Minibinder variants against a glycosyl hydrolase family 38 domain protein

The target is the glycosyl hydrolases family 38 C-terminal beta sandwich domain-containing protein from Bacillales.

Target sequence: MEIPDELNLISVFASIPKRIDKTECFYYDKSTYSFENDNEVFKIIMSPFYQEFTLRVTDKKSNTVLSYLELLSVRKLEVVEDSKDHSAIRLFHGEADRFENVIDISFKPKYKIIFREQNR

Starting minibinder sequence: GTIEIDRETVTITLPGDNPKEFEFTADKAVFQDVFDIDGEDVNAFVFKIARNLLFVAVRLDKGRIVIRPKRDGRPPVSEEEVRDALAKLQ

Backbone model:
């Protein structure tokens, strides 16, 4: 998985990740980020070498898990927005012939996901 | 809560004071059905995303959604697969 620098990930996910093996290079480790907006708590588990990305979202008011996303073929992660009031990433999923599959995930101000296809 | 389907888009809006929106390309939906799981309806979709199949299970009345790879790489979904997916929300 092509990823931004570790500091850019810490910034957009507003947290220092929990690592499985801190003696391992970040790229080969599994990292867990925990962060929130006003309404939801987000947990991201990412394994760059294995191209794996998991997102679990818990509603603060009810304390129930409302959303679970698991992806196994993420080629690239980009930071799209990273400000006080807006944060979002873009995932490039799978290998496509002439179309590219893109997943836009917004965390602030509102949790939202868009799965779209675009010409390469 | 709603599930809206037109030619191009499947839009899933979870209920609540702060609705959550999920949008998928509808012309990639290769499977759709509704399952009765313990007396509650679960809407199931499979989308072809690049060379992968993406399974989506929605408990619309409860405001919950699971999105994961299709386990066997085939569009049809069994009740067992729906139950396995919903276990992720526990």
């Amino acid at each position: 998985m092509e990823i931004p620098d570790e500091l850019n990930l810490i910034s957009v996910f507003a947290s220092i990740p929990k690592r499985i093996d801190k003696t391992e290079c970040f790229y080969y480790d599994k990292s867990t980020y925990s962060f929130e907006n006003d309404n939801e708590v987000f947990k991201i588990i990412m394994s760059p070498f294995y191209q794996e990305f998991t997102l679990r979202v818990t509603d603060k008011k009810s304390n129930t898990v409302l959303s679970y996303l698991e992806l196994l073929s993420v080629r690239k992660l980009e930071v799209v927005e990273d400000s006080k009031d807006h944060s979002a990433i873009r995932l490039f999923h799978g290998e496509a012939d002439r179309f590219e599959n893109v997943i836009d995930i917004s965390f602030k101000p509102k949790y939202k996901i868009i799965f779209r296809e675009q010409n390469r | 809560g709603t599930i809206e389907i037109d030619r191009e888009t499947v839009t899933i809006t979870l209920p609540g004071d702060n609705p959550k929106e999920f949008e998928f390309t509808a012309d990639k939906a290769v499977f759709q059905d509704v399952f009765d799981i313990d007396g509650e309806d679960v809407n199931a979709f499979v989308f072809k995303i690049a060379r992968n199949l993406l399974f989506v299970a929605v408990r619309l009345d409860k405001g919950r959604i699971v999105i994961r790879p299709k386990r066997d790489g085939r569009p049809p979904v069994s009740e067992e697969e729906v139950r396995d997916a919903l276990a992720k929300l526990q």

All structures and binding effects described here, however plausible, are computed predictions and have not been measured.

The first candidate makes the replacement F24Y in the starting design, and the modelled interaction gets much weaker. F24, on binder strand 3, rests against the target's F115, whereas the tyrosine finds no lasting partner. The binder shifts, pairing its I5 backbone with target I113 and losing salt bridges to target K61 and E40. Tyrosine adds only a hydroxyl, so this site probably lacks either the room or a hydrogen-bonding partner for it. The starting design remains the current lead.

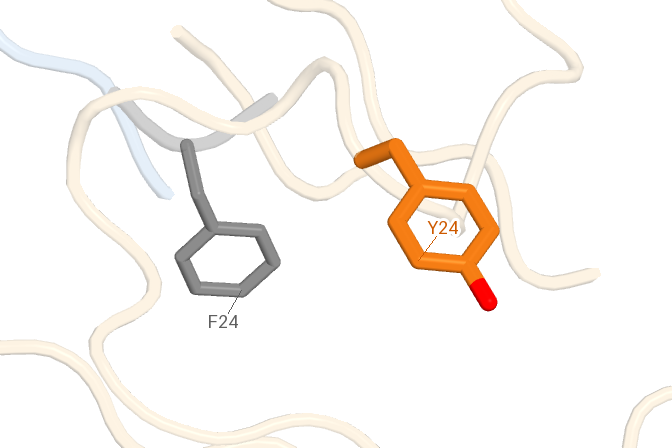
F24Y with the old binder laid onto the new pose, the old side chain gray and the new one orange; target residues, blue in these close-ups, are too distant to be drawn here. Dashes in these pictures mark polar contacts in a single prediction; only those that persist from model to model count as bonds in the text.

E23M, one position earlier on that strand, also gives a far weaker modelled interaction. E23 forms backbone hydrogen bonds with target I113 and F115, as neighbouring strands do in a sheet, and lies against target I114. With methionine, the binder cannot be placed reliably. Methionine could make the same backbone bonds and E23 has no salt bridge to the target, so the contacts do not explain a loss this large. E23 stays.

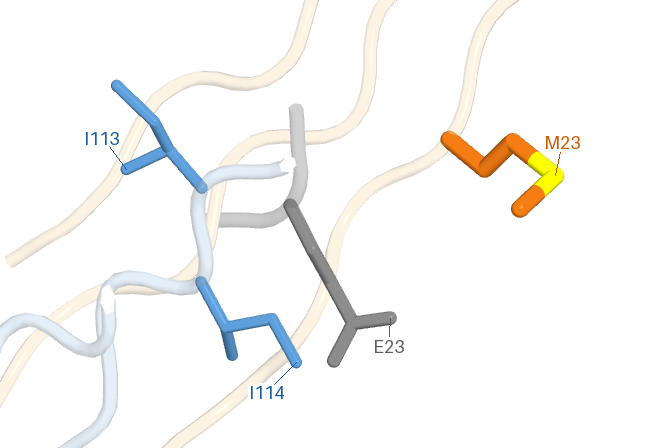
E23M laid onto the earlier design's pose, beside target I113 and I114.

With G63V, on binder strand 7, the modelled interaction weakens sharply. The glycine only grazes target L66, and the valine variant has no dependable predicted arrangement. A valine next to a leucine might seem a good way to add hydrophobic contact, but glycine fits tight spaces and adopts backbone angles that a branched residue tolerates poorly. Either property could matter here, and the glycine is kept.

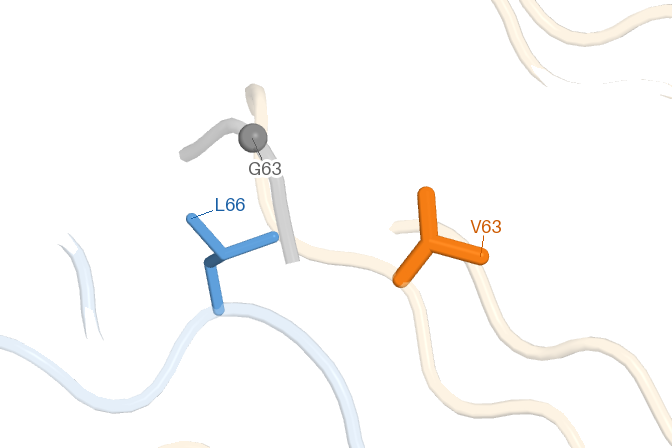
G63V superimposed on the earlier design's pose, with target L66.

The next candidate carries I49T, and its modelled interaction is much weaker than the current lead's. I49, on binder strand 5, sits against target N101, while the smaller, more polar threonine only brushes target N101 and E117. The binder moves, bringing its I3 and F47 against target F115 and its F55 against target L71, and the salt bridges to target K61 and E40 disappear. The nonpolar bulk of isoleucine may help hold the original register. The replacement is dropped.

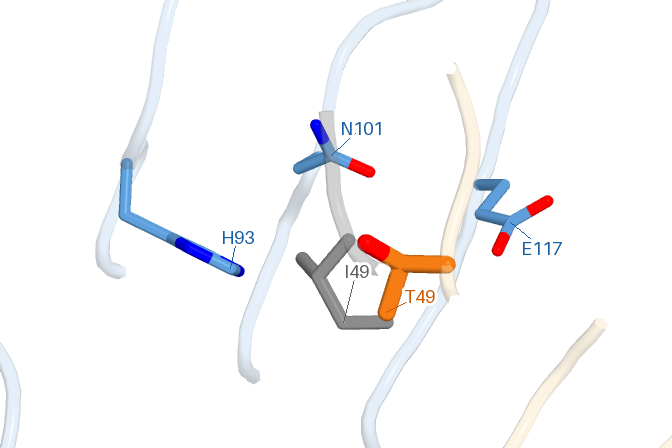
I49T near target H93, N101 and E117.

A50G, in the adjoining binder loop, makes the modelled interaction much stronger. The alanine has marginal contact with target E95 and N101, and the glycine keeps only the marginal contact with N101. Elsewhere, binder K28 now settles against its salt-bridge partner, target E117. These small changes hardly account for the size of the gain. Possibly glycine lets the loop turn with less strain, or removing the methyl group eases crowding. The A50G design becomes the current lead.

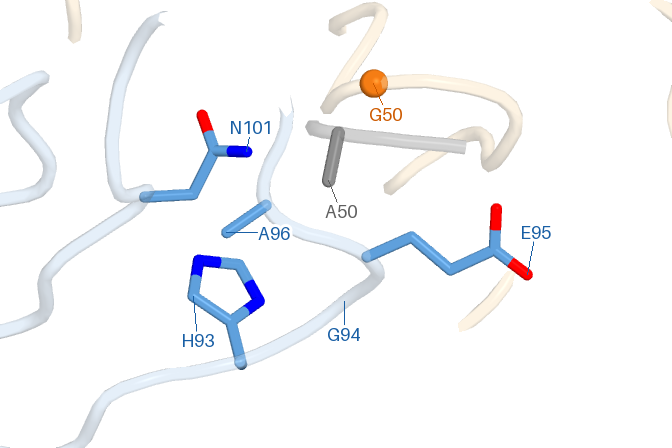
A50G among target H93, G94, E95, A96 and N101.

Adding I65N to this lead leaves the modelled interaction far weaker. I65, on binder strand 7, makes backbone hydrogen bonds with target L66 and Y68 and leans on target S67. No trustworthy placement emerges for the asparagine variant. Isoleucine favors an extended strand, while asparagine is polar and more at home in turns, so the replacement may undermine the strand pairing. I65 is retained.

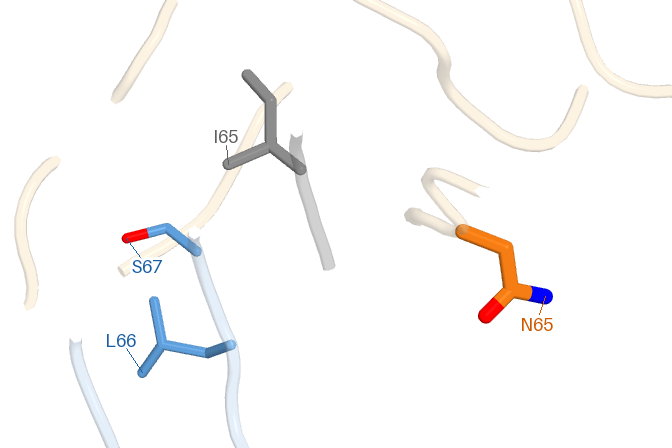
I65N overlaid on the earlier design's pose, next to target L66 and S67.

The modelled interaction gets weaker with K28R. From a binder loop, K28 lies against target E117 and forms a salt bridge with it. Arginine carries the same charge but holds no consistent contact with the target. Binder T25 gains a backbone hydrogen bond with target F115 and a contact with target R116, apparently too little to compensate. The reach and shape of lysine seem to matter along with its charge, and the current lead keeps it.

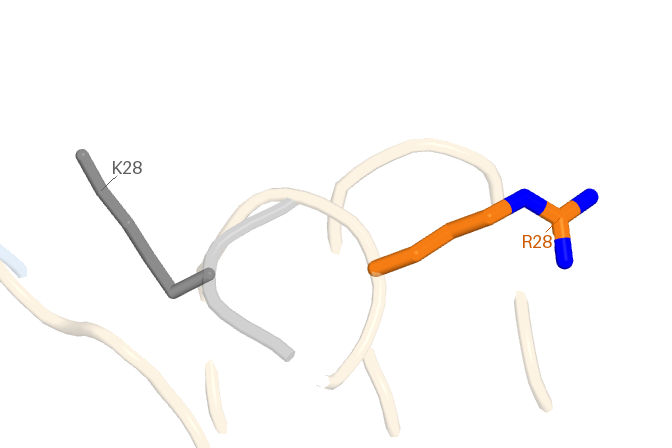
K28R with the old binder laid onto the new pose and no target residue near enough to draw.

K20P, in the loop just before binder strand 3, strengthens the modelled interaction. The lysine touches target E40, L66 and Y111 and forms a salt bridge with E40. Proline keeps only the Y111 contact, and binder N18 parts from target N39. In exchange, binder E21 gains a backbone hydrogen bond with target Y111, and binder N52 settles against target H93. Proline restricts the backbone, which may set up the start of the strand for longer pairing and outweigh the lost salt bridge. The current lead is now K20P/A50G.

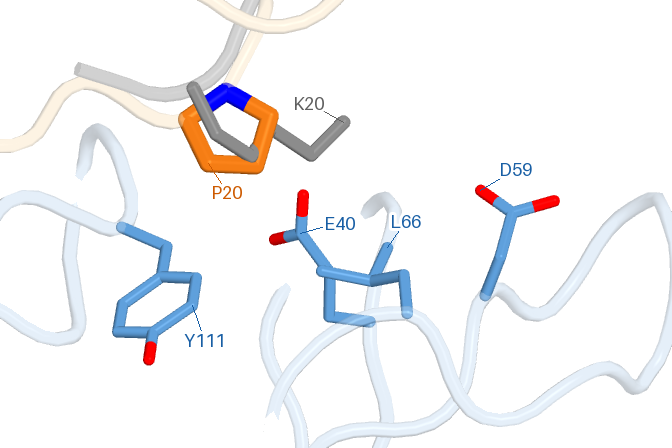
K20P with target E40, D59, L66 and Y111.

I65E is tried on that background, and the modelled interaction becomes much weaker. The glutamate preserves the backbone bonds to target L66 and Y68 and the contact with target S67, even adding a hydrogen bond to that serine. Binder R51 and R64 gain contacts too. On strand 3, however, binder E21 loses its backbone bond to target Y111 and its close fit against target K112, and binder F22 leaves Y111. Together with I65N, this suggests that position 65 needs a nonpolar, strand-favoring side chain more than an extra hydrogen bond. The lead is unchanged.

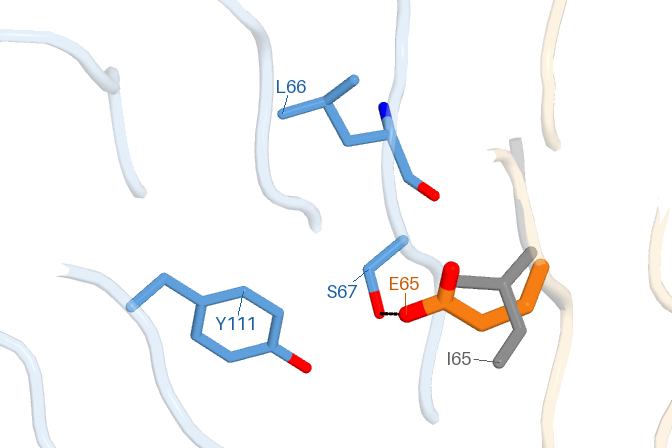
I65E beside target L66, S67 and Y111.

E21Q leaves the modelled interaction about as strong as before. On binder strand 3, glutamine maintains the backbone hydrogen bonds with target Y111 and I113 and still lies along target K112, losing only the salt bridge to that lysine. The charge pair therefore seems to contribute little, as is common when water can solvate both partners. With no clear gain, E21 stays.

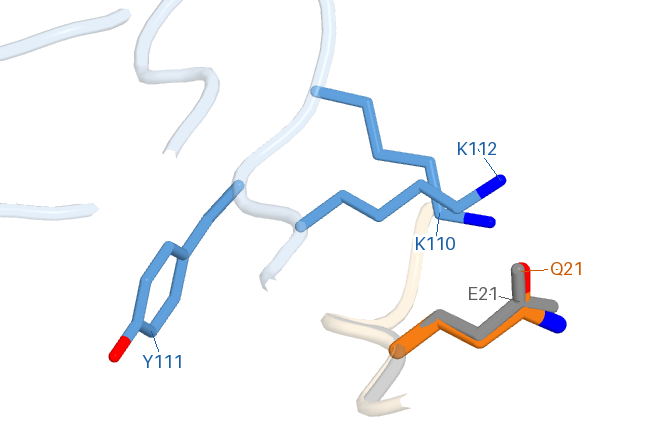
E21Q alongside target K110, Y111 and K112.

A large weakening of the modelled interaction follows F22D. The phenylalanine on binder strand 3 nestles against target Y111 and I113, while aspartate makes no stable contact. The binder slides into another arrangement, with its I3 and I5 pairing with target F115 and I113, and its residues 19 to 21 giving up contacts with target K110 and Y111. A short, charged side chain is probably a poor substitute for a ring on this hydrophobic surface. F22 is kept.

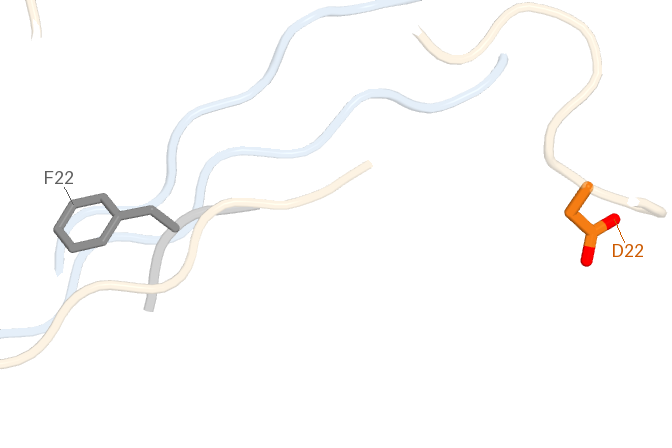
F22D with the old binder superimposed on the new pose and no target residue within drawing range.

For K88R, on the binder's helix, the modelled interaction is essentially unchanged. Both residues lie against target Y68 and hydrogen-bond to target R56 through the backbone. Either long side chain can presumably cover the tyrosine ring, and the backbone bond needs no particular charged tip. The current lead retains K88.

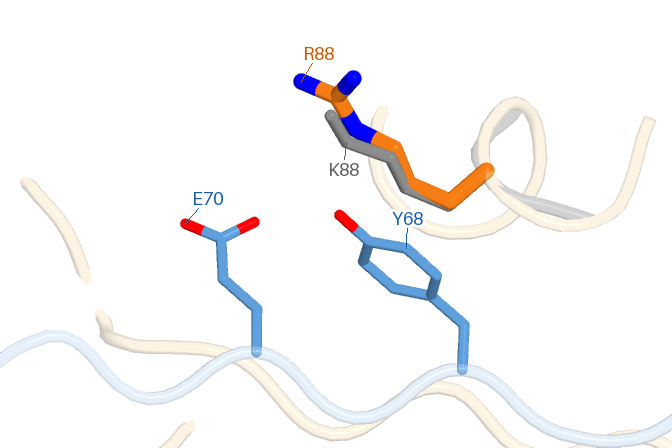
K88R next to target Y68 and E70.

The candidate with N52R shows a much weaker modelled interaction. N52, on binder strand 6, fits against target H93. Arginine gives up that contact and only skims target S73, G94 and E95. Binder R64 gains contact with target L66, but binder E21 no longer lies closely along target K112. The compact asparagine seems to suit this spot better than a long cation, which forms no salt bridge even with E95 nearby. N52 remains.

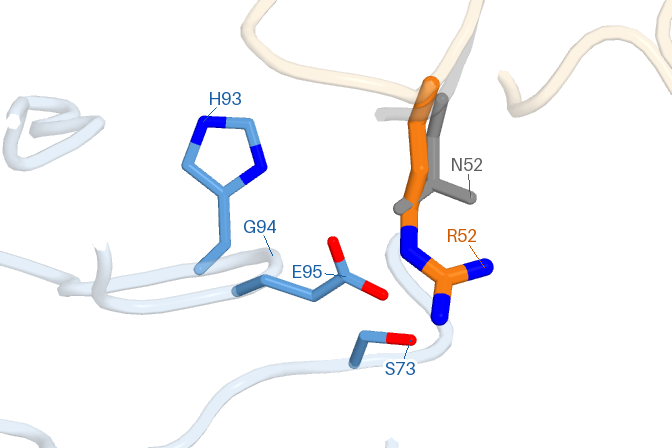
N52R near target S73, H93, G94 and E95.

P20Y greatly weakens the modelled interaction. Where the loop proline touches only target Y111, tyrosine also reaches target E40, L66 and K110 and hydrogen-bonds to E40, and binder N18 gains hydrogen bonds to K110. Next door, though, binder E21 loses its backbone bond to target Y111 and both its packing and its salt bridge with target K112. Like lysine, tyrosine touches more of the target than proline and fares worse, supporting the idea that backbone shape matters most here. Proline is carried forward.

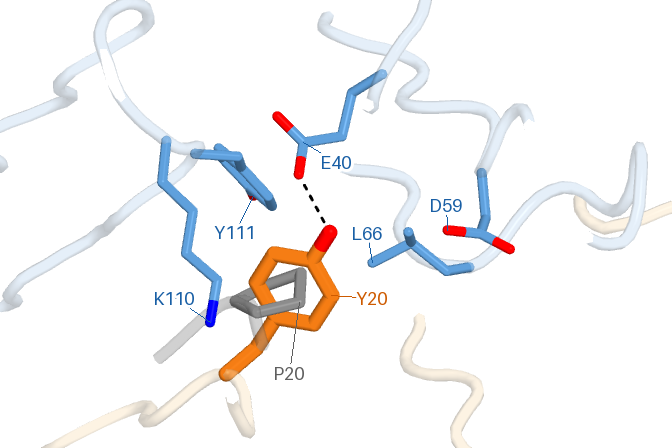
P20Y among target E40, D59, L66, K110 and Y111.

With P19D, in the same binder loop, the modelled interaction gets weaker. The backbone of P19 hydrogen-bonds to target K110, whereas aspartate makes only glancing contact with target K112. The salt bridge from binder E21 to K112 is lost, as is the contact between binder N52 and target H93. Since E21Q loses that salt bridge at no evident cost, a looser loop and the missing backbone bond are likelier causes. The replacement is not adopted.

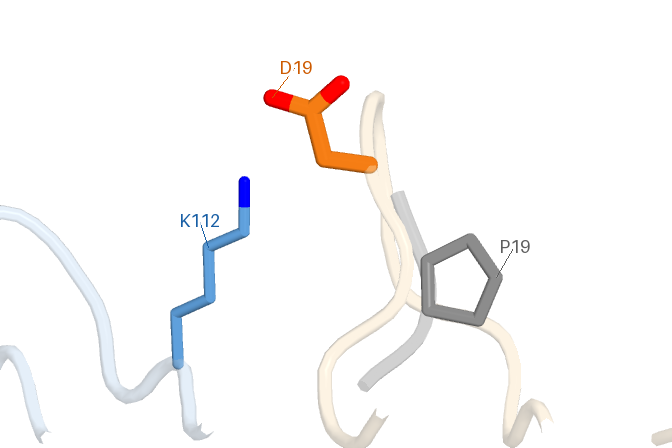
P19D with the old binder laid onto the new pose, near target K112.

R68Y, on binder strand 7, makes no appreciable difference to the modelled interaction. The arginine scarcely reaches target E70. Tyrosine rests against it, and binder K88 gains a salt bridge to the same glutamate. These added contacts bring no clear predicted benefit, so the current lead keeps R68.

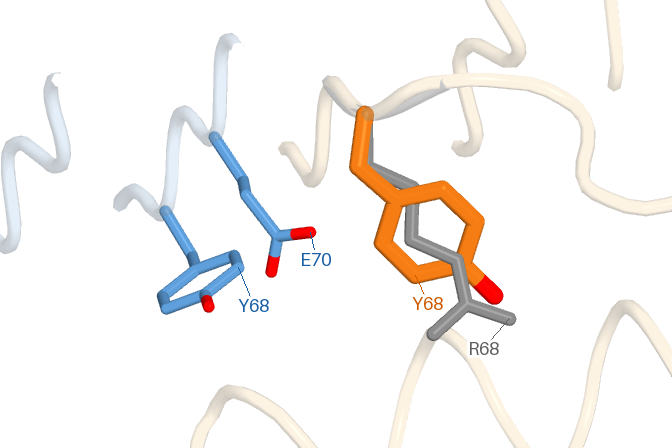
R68Y beside target Y68 and E70.

The modelled interaction also holds steady with R68K. Lysine, like arginine, has only slight contact with target E70. The similar results for all three side chains suggest that binder position 68 bears little of the interface, and the lead stays as it is.

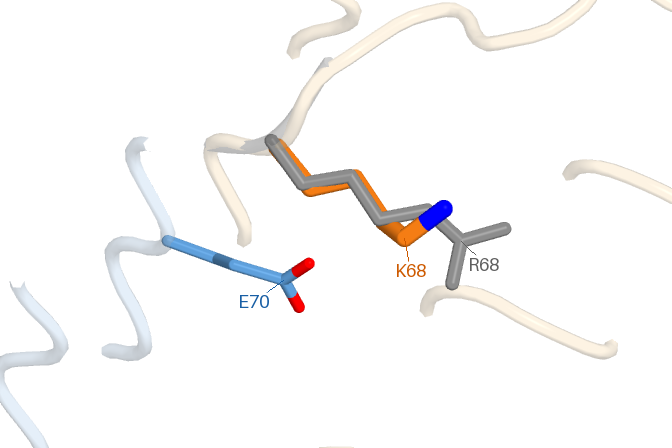
R68K with target E70.

The best design overall is K20P/A50G, with a confidently predicted interface and a much stronger modelled interaction than the starting design.

Final minibinder sequence: GTIEIDRETVTITLPGDNPPEFEFTADKAVFQDVFDIDGEDVNAFVFKIGRNLLFVAVRLDKGRIVIRPKRDGRPPVSEEEVRDALAKLQ

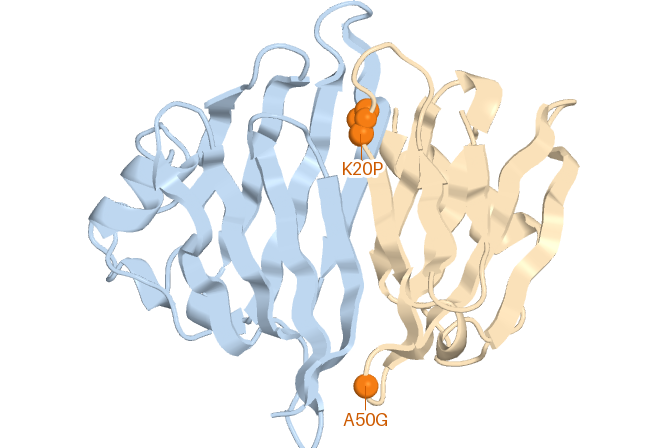
The whole final complex, with the target pale blue, the binder pale orange and the K20P/A50G replacements as orange spheres.

The predictions favor a binder that pairs backbone to backbone with two target strands. On binder strand 3, E21 and E23 bond to target Y111, I113 and F115. On strand 7, I65 and I67 bond to target L66, Y68 and E70. Nonpolar side chains accompany this pairing: phenylalanine at binder position 22 against target Y111 and I113, phenylalanine at 24 against target F115, and isoleucine at binder positions 49 and 65. Binder L54, V66, I67, P69 and L89 add further contact, though no candidate tests them.

Around this core, the models prefer prolines at binder positions 19 and 20 and glycines at 50 and 63, probably for the backbone shapes they allow. They also favor a compact asparagine at 52 beside target H93, lysine at 28 facing target E117 and, for unclear reasons, glutamate over methionine at 23. The binder tolerates glutamine at 21, tyrosine or lysine at 68, and arginine at 88.

The predictions argue against adding polarity or charge at the binder's nonpolar positions 22, 24, 49 and 65, even a single hydroxyl at 24, and against the bulkier residues tried at 52 and 63. They also disfavor gaining side-chain contacts at the expense of the backbone pairing with target Y111.